# Designing a minibinder against a Death-on-curing family protein

A tryptophan, flanked by two arginines on the same helix, marks the binding site on this Death-on-curing family protein from Rhizobium. Neighbouring helices add hydrophobic and polar side chains, and an 83-residue minibinder meets them with two helices of its own.

Target sequence: MSKDPRWVTAEQVIALNEVIVQSTGEKHFVRDEASLDGALNRPLSYYQYEGVSEVHFLAAYLILAIGKAHAFEQGNKRTAWAAGRLFIHNNGYFLEISEGSQSFVATMVEHLMIDENTVDVLIAWLGDHIHAA

Starting binder: MSSEEREEEEELSEELRREIREMLKELRENFMERARKIFGKLGGLDPEDFYTFYQIAYETQKEFIAGALEPALRALREARRRR

Backbone model:
Amino acid sequence: MSKDPRWVTAEQVIALNEVIVQSTGEKHFVRDEASLDGALNRPLSYYQYEGVSEVHFLAAYLILAIGKAHAFEQGNKRTAWAAGRLFIHNNGYFLEISEGSQSFVATMVEHLMIDENTVDVLIAWLGDHIHAA
Amino acid sequence: MSSEEREEEEELSEELRREIREMLKELRENFMERARKIFGKLGGLDPEDFYTFYQIAYETQKEFIAGALEPALRALREARRRR
Repeated sequence: MSKDPRWVTAEQVIALNEVIVQSTGEKHFVRDEASLDGALNRPLSYYQYEGVSEVHFLAAYLILAIGKAHAFEQGNKRTAWAAGRLFIHNNGYFLEISEGSQSFVATMVEHLMIDENTVDVLIAWLGDHIHAA
Repeated sequence: MSSEEREEEEELSEELRREIREMLKELRENFMERARKIFGKLGGLDPEDFYTFYQIAYETQKEFIAGALEPALRALREARRRR
């Protein structure tokens, strides 16, 4: 049996938002903590009830859920992405992103907020860039 | 395109990359100070966890800055070439 995922916590996500937005002079403020809690529960539900166990699938669902929850005043997309990376790291992997691919990250996350079906593209992309640590 | 035009475009690209690196250096310095304060608030985080946390947050910011800046800088280089 594979090991259970090591989930990110609301405290960790809130801390990521604080570091990210304050580094650019933006406002760190949690507008809707309940929405954030709901978002963190989404990938857990996929794991428990849908049988989704691959780290990059769960990370993609986490990114989508946090971004759509809009729990923060500012930095929701960046925080969603960072939380997904932290989840990947917590589970024994890392993302390798070439310098030429860096700008694509923002575009992909922005498109994901517009069309949730783009999550399949994110899953495939993460699968191509994830590596065991 | 003449060899002179290719050399000029390459020089401009180098200048723009240098400017981006300088902006990121300043951001990194401010980011480290803020991250230290937040790490203290989280209390009990392992130093390795702090380093990982910092690296993830910084790399995220770099990626999103690149997404915002590269297209704009590319468009400016194209406009200069047409003059």

All structures and outcomes here come from computer predictions of the interface, not from measurements. Each trial makes its swaps in the parent sequence, the best binder so far.

## Trial 1

Does swapping isoleucine 38 to leucine and glutamate 63 to lysine undermine what the parent sequence does well?

Result: Yes, predicted binding falls sharply, with no reliable bound structure. In the parent, Ile38 rests on target Ala15, Glu18 and Val19, while Glu63 hydrogen-bonds to target Trp81 and forms a salt bridge with Arg85. Lysine may repel that arginine, though either swap could contribute.

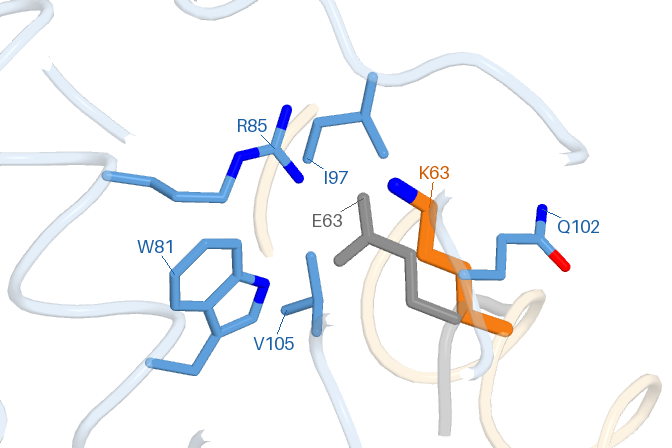
Glutamate 63 to lysine near target Trp81 and Arg85, with the old side chain gray, the new one orange and target residues blue. The close-ups each come from a single predicted structure, whose polar contacts are dashed; the discussion ignores those that don't recur across predictions.

## Trial 2

Does arginine 34 to lysine make the binder less effective?

Result: No, it is predicted to be about equally effective. Arg34, on the binder's first helix, touches target Gln22 and Ser23 and hydrogen-bonds to the Gln22 backbone. Lysine keeps only the Gln22 packing, so that bond seems dispensable. The parent stays.

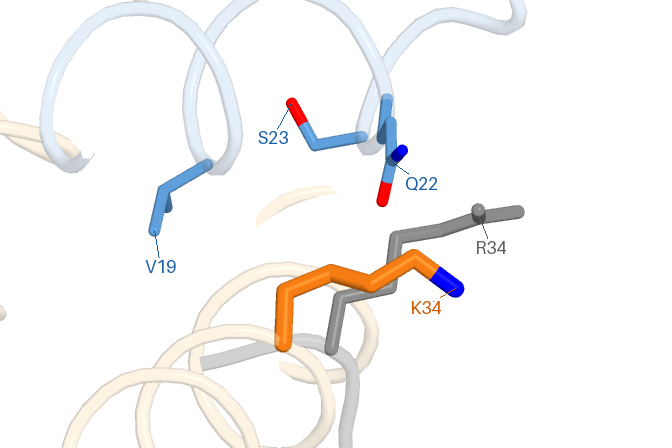
Arginine 34 to lysine near target Val19, Gln22 and Ser23.

## Trial 3

What happens to binding with glutamate 63 to arginine?

Result: Predicted binding gets much weaker, and the binder cannot be placed with confidence. This single swap on the second helix replaces the acidic partner of target Arg85 with a like charge, making repulsion a plausible cause.

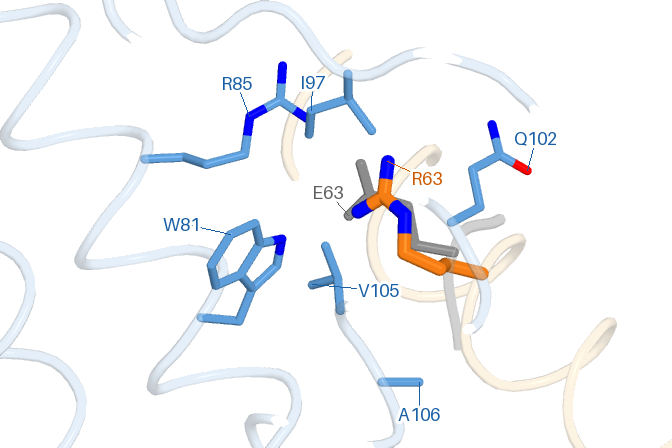
Glutamate 63 to arginine near target Trp81, Arg85 and Val105.

## Trial 4

Is a variant with threonine 52 to leucine and threonine 60 to serine likely to gain or lose affinity?

Result: It is likely to lose affinity, and its placement is uncertain. The parent's Thr52 touches target His89, and Thr60 nestles against target Arg78, Trp81 and Ala82. Serine lacks a methyl group that may fill this space, but the swaps cannot be separated.

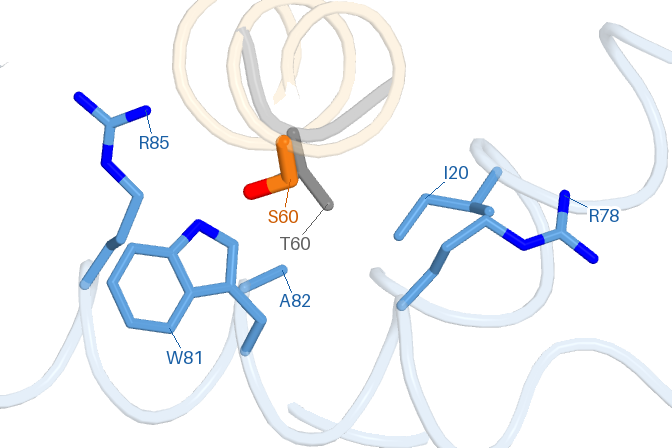
Threonine 60 to serine near target Arg78, Trp81 and Ala82.

## Trial 5

Does swapping alanine 35 to methionine and phenylalanine 64 to leucine undermine the parent sequence?

Result: Yes, severely in the prediction, which finds no dependable complex. Binder Ala35 only grazes target Val19, whereas Phe64 spreads across target Lys77, Arg78, Trp81, Val105, Ala106 and Val109. Lost ring contact or crowding by methionine could be responsible.

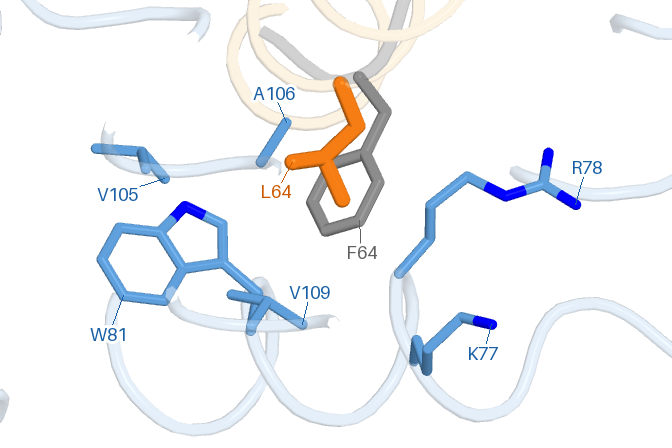
Phenylalanine 64 to leucine near target Arg78, Trp81 and Val109.

## Trial 6

Does alanine 57 to proline make the binder less effective?

Result: Yes, it is predicted to be far less effective, with no trustworthy binding position. The parent's Ala57 touches target Val19 from within the second helix. Proline cannot donate a backbone hydrogen bond and probably distorts that helix.

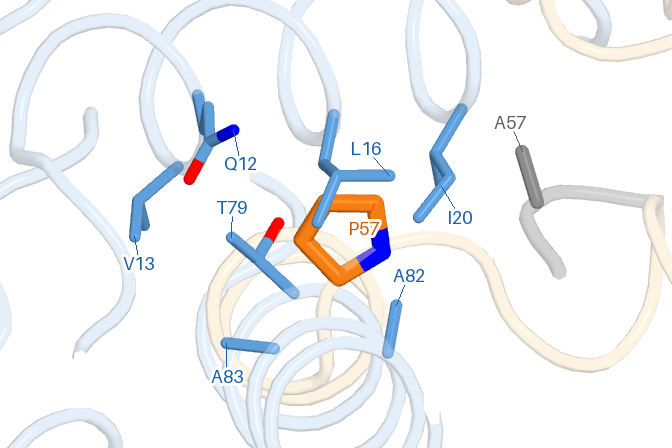
Alanine 57 to proline, overlaid on the earlier design's pose, near target Leu16, Ile20 and Ala82.

## Trial 7

What happens to binding with phenylalanine 64 to leucine alone?

Result: Predicted binding weakens, and the bound arrangement is uncertain. Leucine is hydrophobic too, but probably cannot cover target Trp81 and its neighbours as a broad ring does. The loss is smaller than in trial 5, suggesting that methionine 35 adds its own cost.

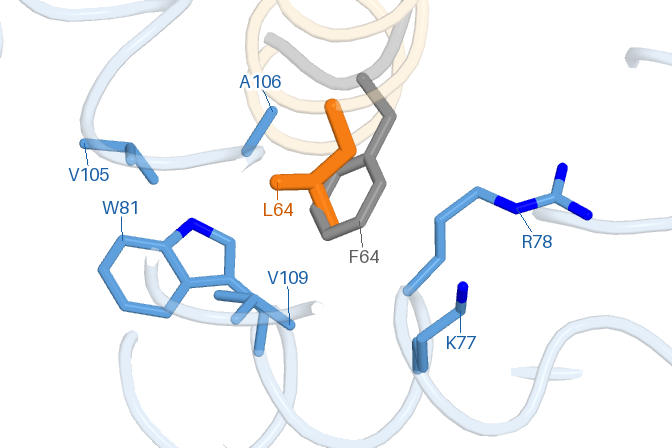
Phenylalanine 64 to leucine near target Trp81, Val105 and Val109.

## Trial 8

Is a variant with arginine 34 to leucine and threonine 60 to tyrosine likely to gain or lose affinity?

Result: It is likely to lose a great deal, and no convincing complex forms. Leucine cannot make the parent's hydrogen bond to target Gln22, but trial 2 suggests that matters little. The likelier problem is tyrosine's bulk where threonine meets target Trp81 and Ala82.

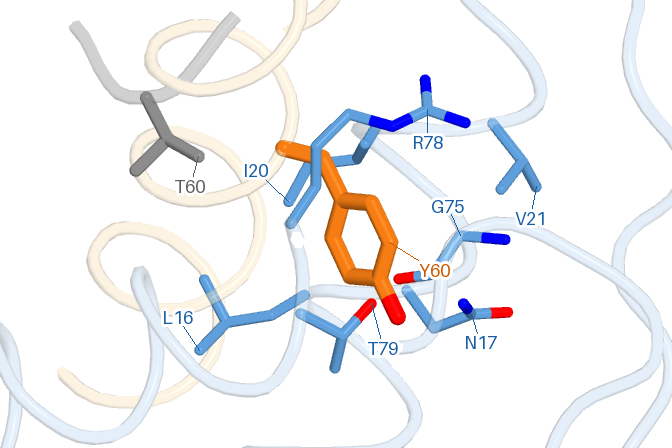
Threonine 60 to tyrosine, overlaid on the earlier design's pose, near target Ile20 and Arg78.

## Trial 9

Does swapping isoleucine 56 to tryptophan and threonine 60 to aspartate undermine the parent sequence?

Result: Yes, the predicted loss is large and the docking unreliable. Binder Ile56 fits against target Ala82, Arg85 and Leu86, a helical turn from Thr60. Tryptophan may overfill that space, and aspartate may bury a charge.

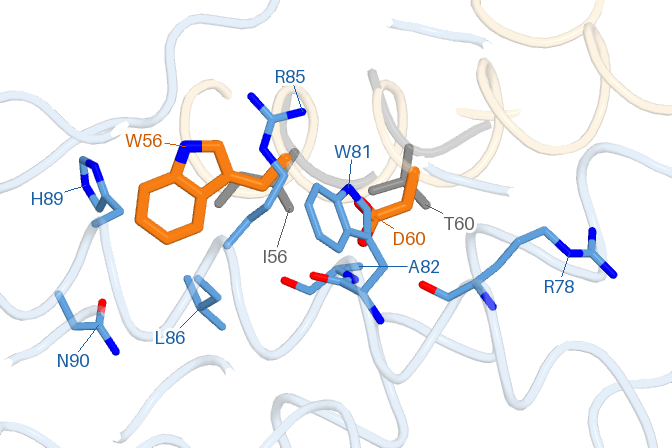
Isoleucine 56 to tryptophan and threonine 60 to aspartate, overlaid on the earlier design's pose, near target Trp81, Ala82 and Leu86.

## Trial 10

Does phenylalanine 31 to isoleucine make the binder less effective?

Result: No, it is predicted to be more effective and becomes the parent sequence. Phenylalanine touches target Val19, Ile20 and Ser23; isoleucine gives up Ile20, which binder Gln61 now packs against. Binder Arg34 gains target Val19, while Leu42 loses target Ala15. The smaller side chain may let its neighbours settle, though the contacts do not clearly explain the gain.

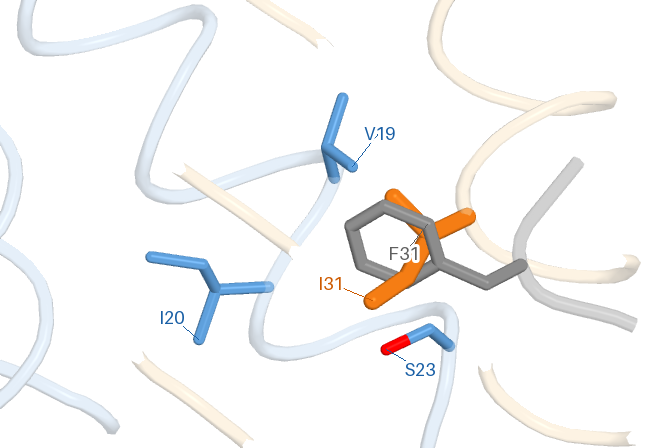
Phenylalanine 31 to isoleucine near target Val19, Ile20 and Ser23.

## Trial 11

What happens to binding with phenylalanine 53 to tyrosine and glutamate 63 to arginine?

Result: Predicted binding gets much weaker, leaving no credible complex. Tyrosine brings a hydroxyl to the hydrophobic patch of target Ala15, Leu16 and Val19. Arginine 63 is very costly alone in trial 3, so little can be concluded about tyrosine.

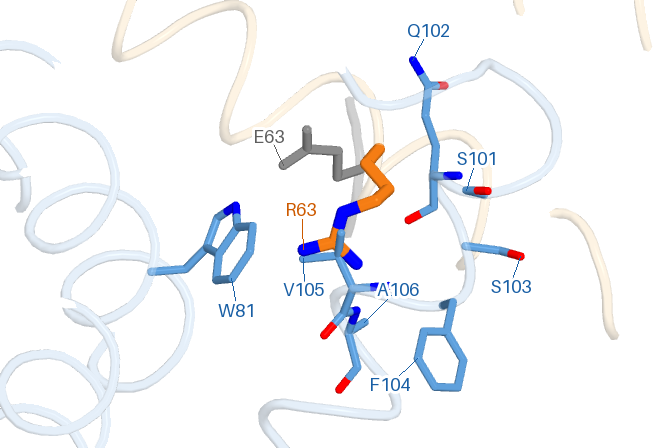
Glutamate 63 to arginine, overlaid on the earlier design's pose, near target Trp81, Gln102 and Val105.

## Trial 12

Is a variant with asparagine 30 to threonine and glutamate 63 to lysine likely to gain or lose affinity?

Result: It is likely to lose heavily, and its position is unresolved. The parent's Asn30 touches only target Ser23. Suspicion again falls on a positive charge facing target Arg85.

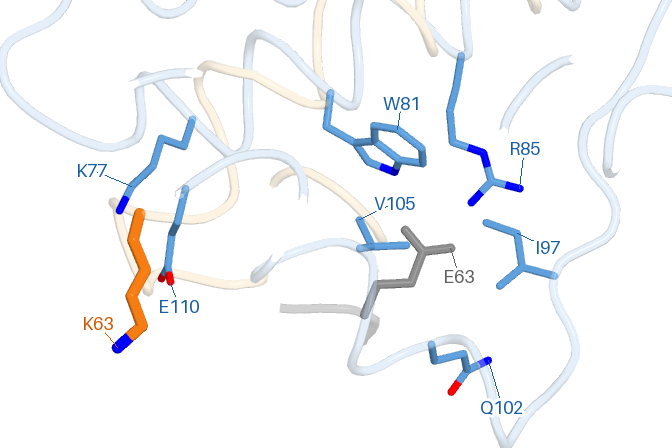
Glutamate 63 to lysine, overlaid on the earlier design's pose, near target Trp81 and Arg85.

## Trial 13

Does swapping arginine 34 to leucine and glutamate 63 to methionine undermine the parent sequence?

Result: No, it is predicted to build on it, and both swaps carry forward. Leu34 packs against target Gln22 and Ser23 without arginine's hydrogen bond. Met63 gives up glutamate's polar bonds but lies along target Trp81, Gln102, Val105 and Ala106, while binder Glu59 takes over the salt bridge to target Arg85. Neither swap is isolated, but position 63 apparently needs no acid, provided it is not positive.

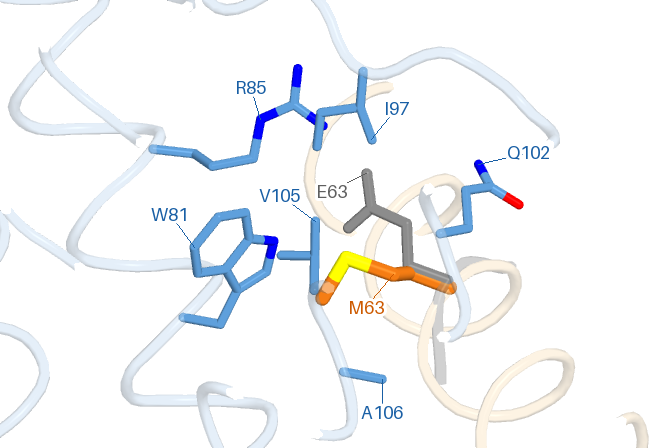
Glutamate 63 to methionine near target Trp81, Arg85, Val105 and Ala106.

## Trial 14

Does swapping alanine 57 to tyrosine and glutamine 61 to tryptophan make the binder less effective?

Result: Yes, far less effective in the prediction, with no well-defined complex. The parent's Gln61 hydrogen-bonds to the target's Ile20 backbone, Ser23 and Arg78. Tryptophan is unlikely to reproduce that network, and tyrosine may crowd target Val19.

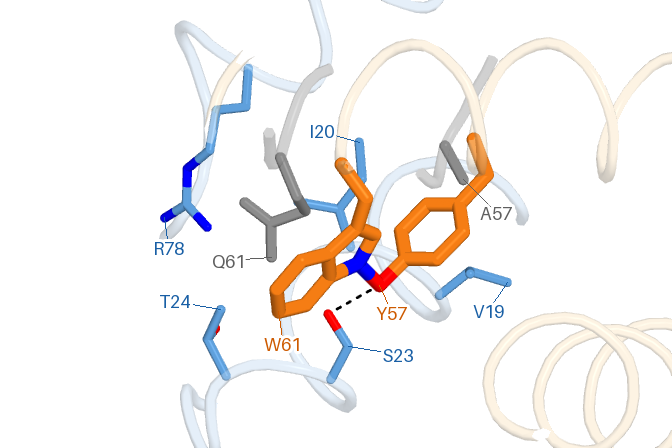
Glutamine 61 to tryptophan and alanine 57 to tyrosine near target Val19, Ile20 and Arg78.

## Trial 15

What happens to binding with threonine 52 to serine and threonine 60 to valine?

Result: Predicted binding gets weaker. Ser52 adds a hydrogen bond to target His89, while Val60 keeps target Arg78, Trp81 and Ala82 but loses Ile20. Valine is close to threonine in shape, so the hydroxyl may matter, although the contacts leave the cause open.

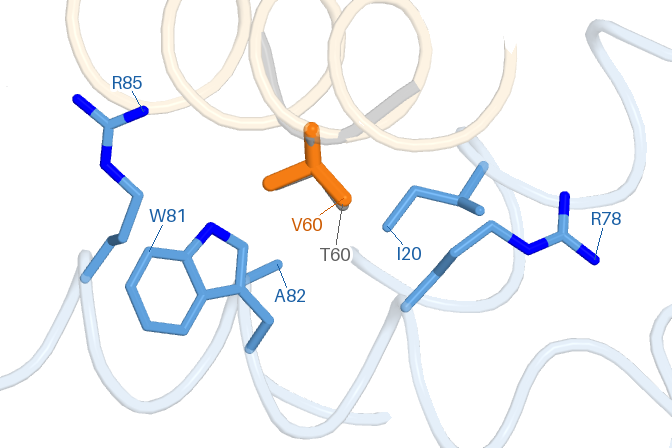
Threonine 60 to valine near target Ile20, Arg78 and Trp81.

## Trial 16

Is a variant with phenylalanine 53 to leucine and glutamate 70 to alanine likely to gain or lose affinity?

Result: It is likely to gain affinity and becomes the parent sequence. Leu53 keeps target Leu16 and trades Ala15 and Val19 for Leu86, while binder Phe39 gains target Ala15 and Leu16. Ala70 drops a hydrogen bond to target Ser103, and binder Lys41 loses its salt bridge to target Glu18. Better hydrophobic packing may outweigh these losses, though credit belongs to the pair.

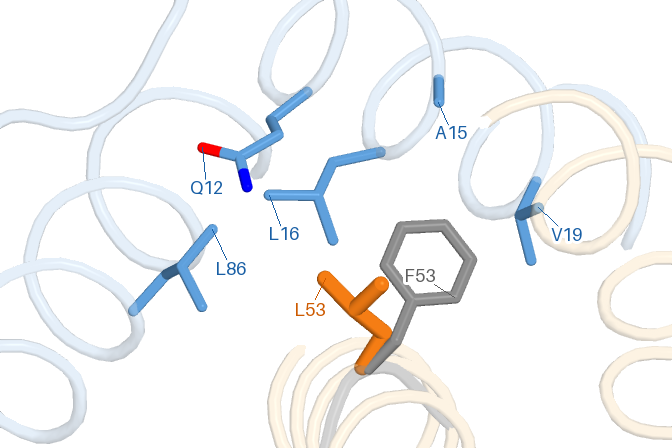
Phenylalanine 53 to leucine near target Leu16, Val19 and Leu86.

## Trial 17

Does swapping alanine 66 to histidine and glycine 67 to methionine undermine the parent sequence?

Result: No, it is predicted to keep pace, and the parent stays. Originally these positions reach only target Ser103 and, faintly, Ala106. His66 adds a hydrogen bond to target Glu99, and Met67 extends to target Glu110. Extra contacts at this edge seem to bring little.

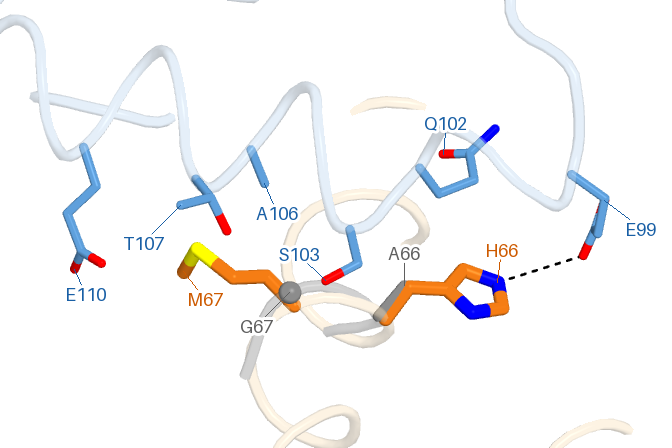
Alanine 66 to histidine and glycine 67 to methionine near target Glu99, Ser103 and Glu110.

## Trial 18

Does swapping lysine 41 to arginine and leucine 53 to phenylalanine make the binder less effective?

Result: Yes, it is predicted to be less effective, although Arg41 restores the salt bridge to target Glu18. Phe53 returns to target Ala15 and Val19, leaving Leu86, and binder Phe39 loses target Ala15, Leu16 and Val19. Together with trial 16, this suggests that leucine leaves room for Phe39.

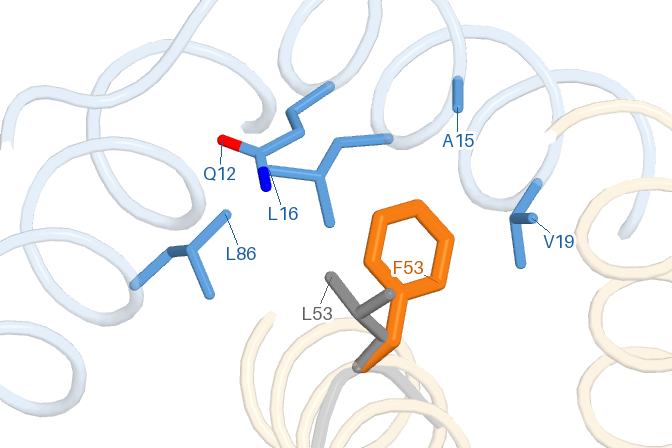
Leucine 53 to phenylalanine near target Ala15, Leu16 and Leu86.

## Trial 19

What happens to binding with lysine 62 to serine and alanine 66 to histidine?

Result: Predicted binding is roughly unchanged, so the parent stays. Ser62 loses lysine's salt bridge to target Glu99, and His66 touches target Gln102 instead of Ser103. This polar edge again appears tolerant.

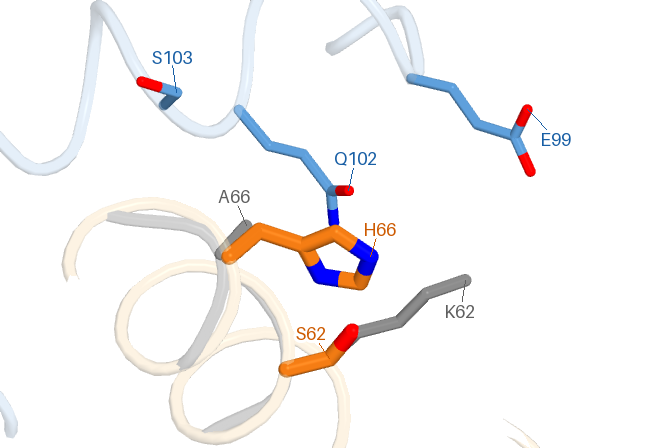
Alanine 66 to histidine and lysine 62 to serine near target Glu99, Gln102 and Ser103.

## The best design

The best design comes from trial 16 and carries Ile31, Leu34, Leu53, Met63 and Ala70. It is predicted to bind far better than the start, with a confidently modelled interface.

Final binder: MSSEEREEEEELSEELRREIREMLKELRENIMELARKIFGKLGGLDPEDFYTLYQIAYETQKMFIAGALAPALRALREARRRR

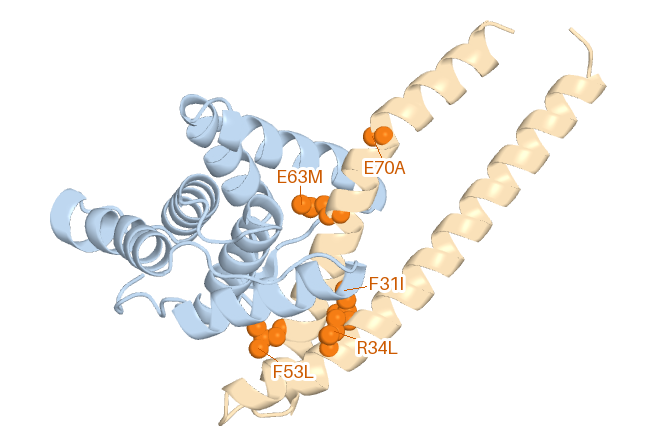
The final complex, with the target pale blue, the binder pale orange and side chains that differ from the start as orange spheres.

## What this target wants

Around target Trp81, the predictions favor an aromatic ring at binder position 64, methionine at 63 and compact threonine at 60. Binder Glu59 pairs with target Arg85, Ile56 packs beside it, and Gln61 supplies hydrogen bonds around target Ile20 and Arg78.

Along target Ala15 to Ser23, they favor hydrophobic side chains that fit together: binder Ile31, Leu34, Ile38, Phe39 and Leu53. Positions 62, 66 and 67 appear more permissive.

The predictions argue against positive charge at binder position 63, proline at 57 and leucine at 64. Bulky rings at 56, 57, 60 and 61 also fare poorly, though only paired swaps test them.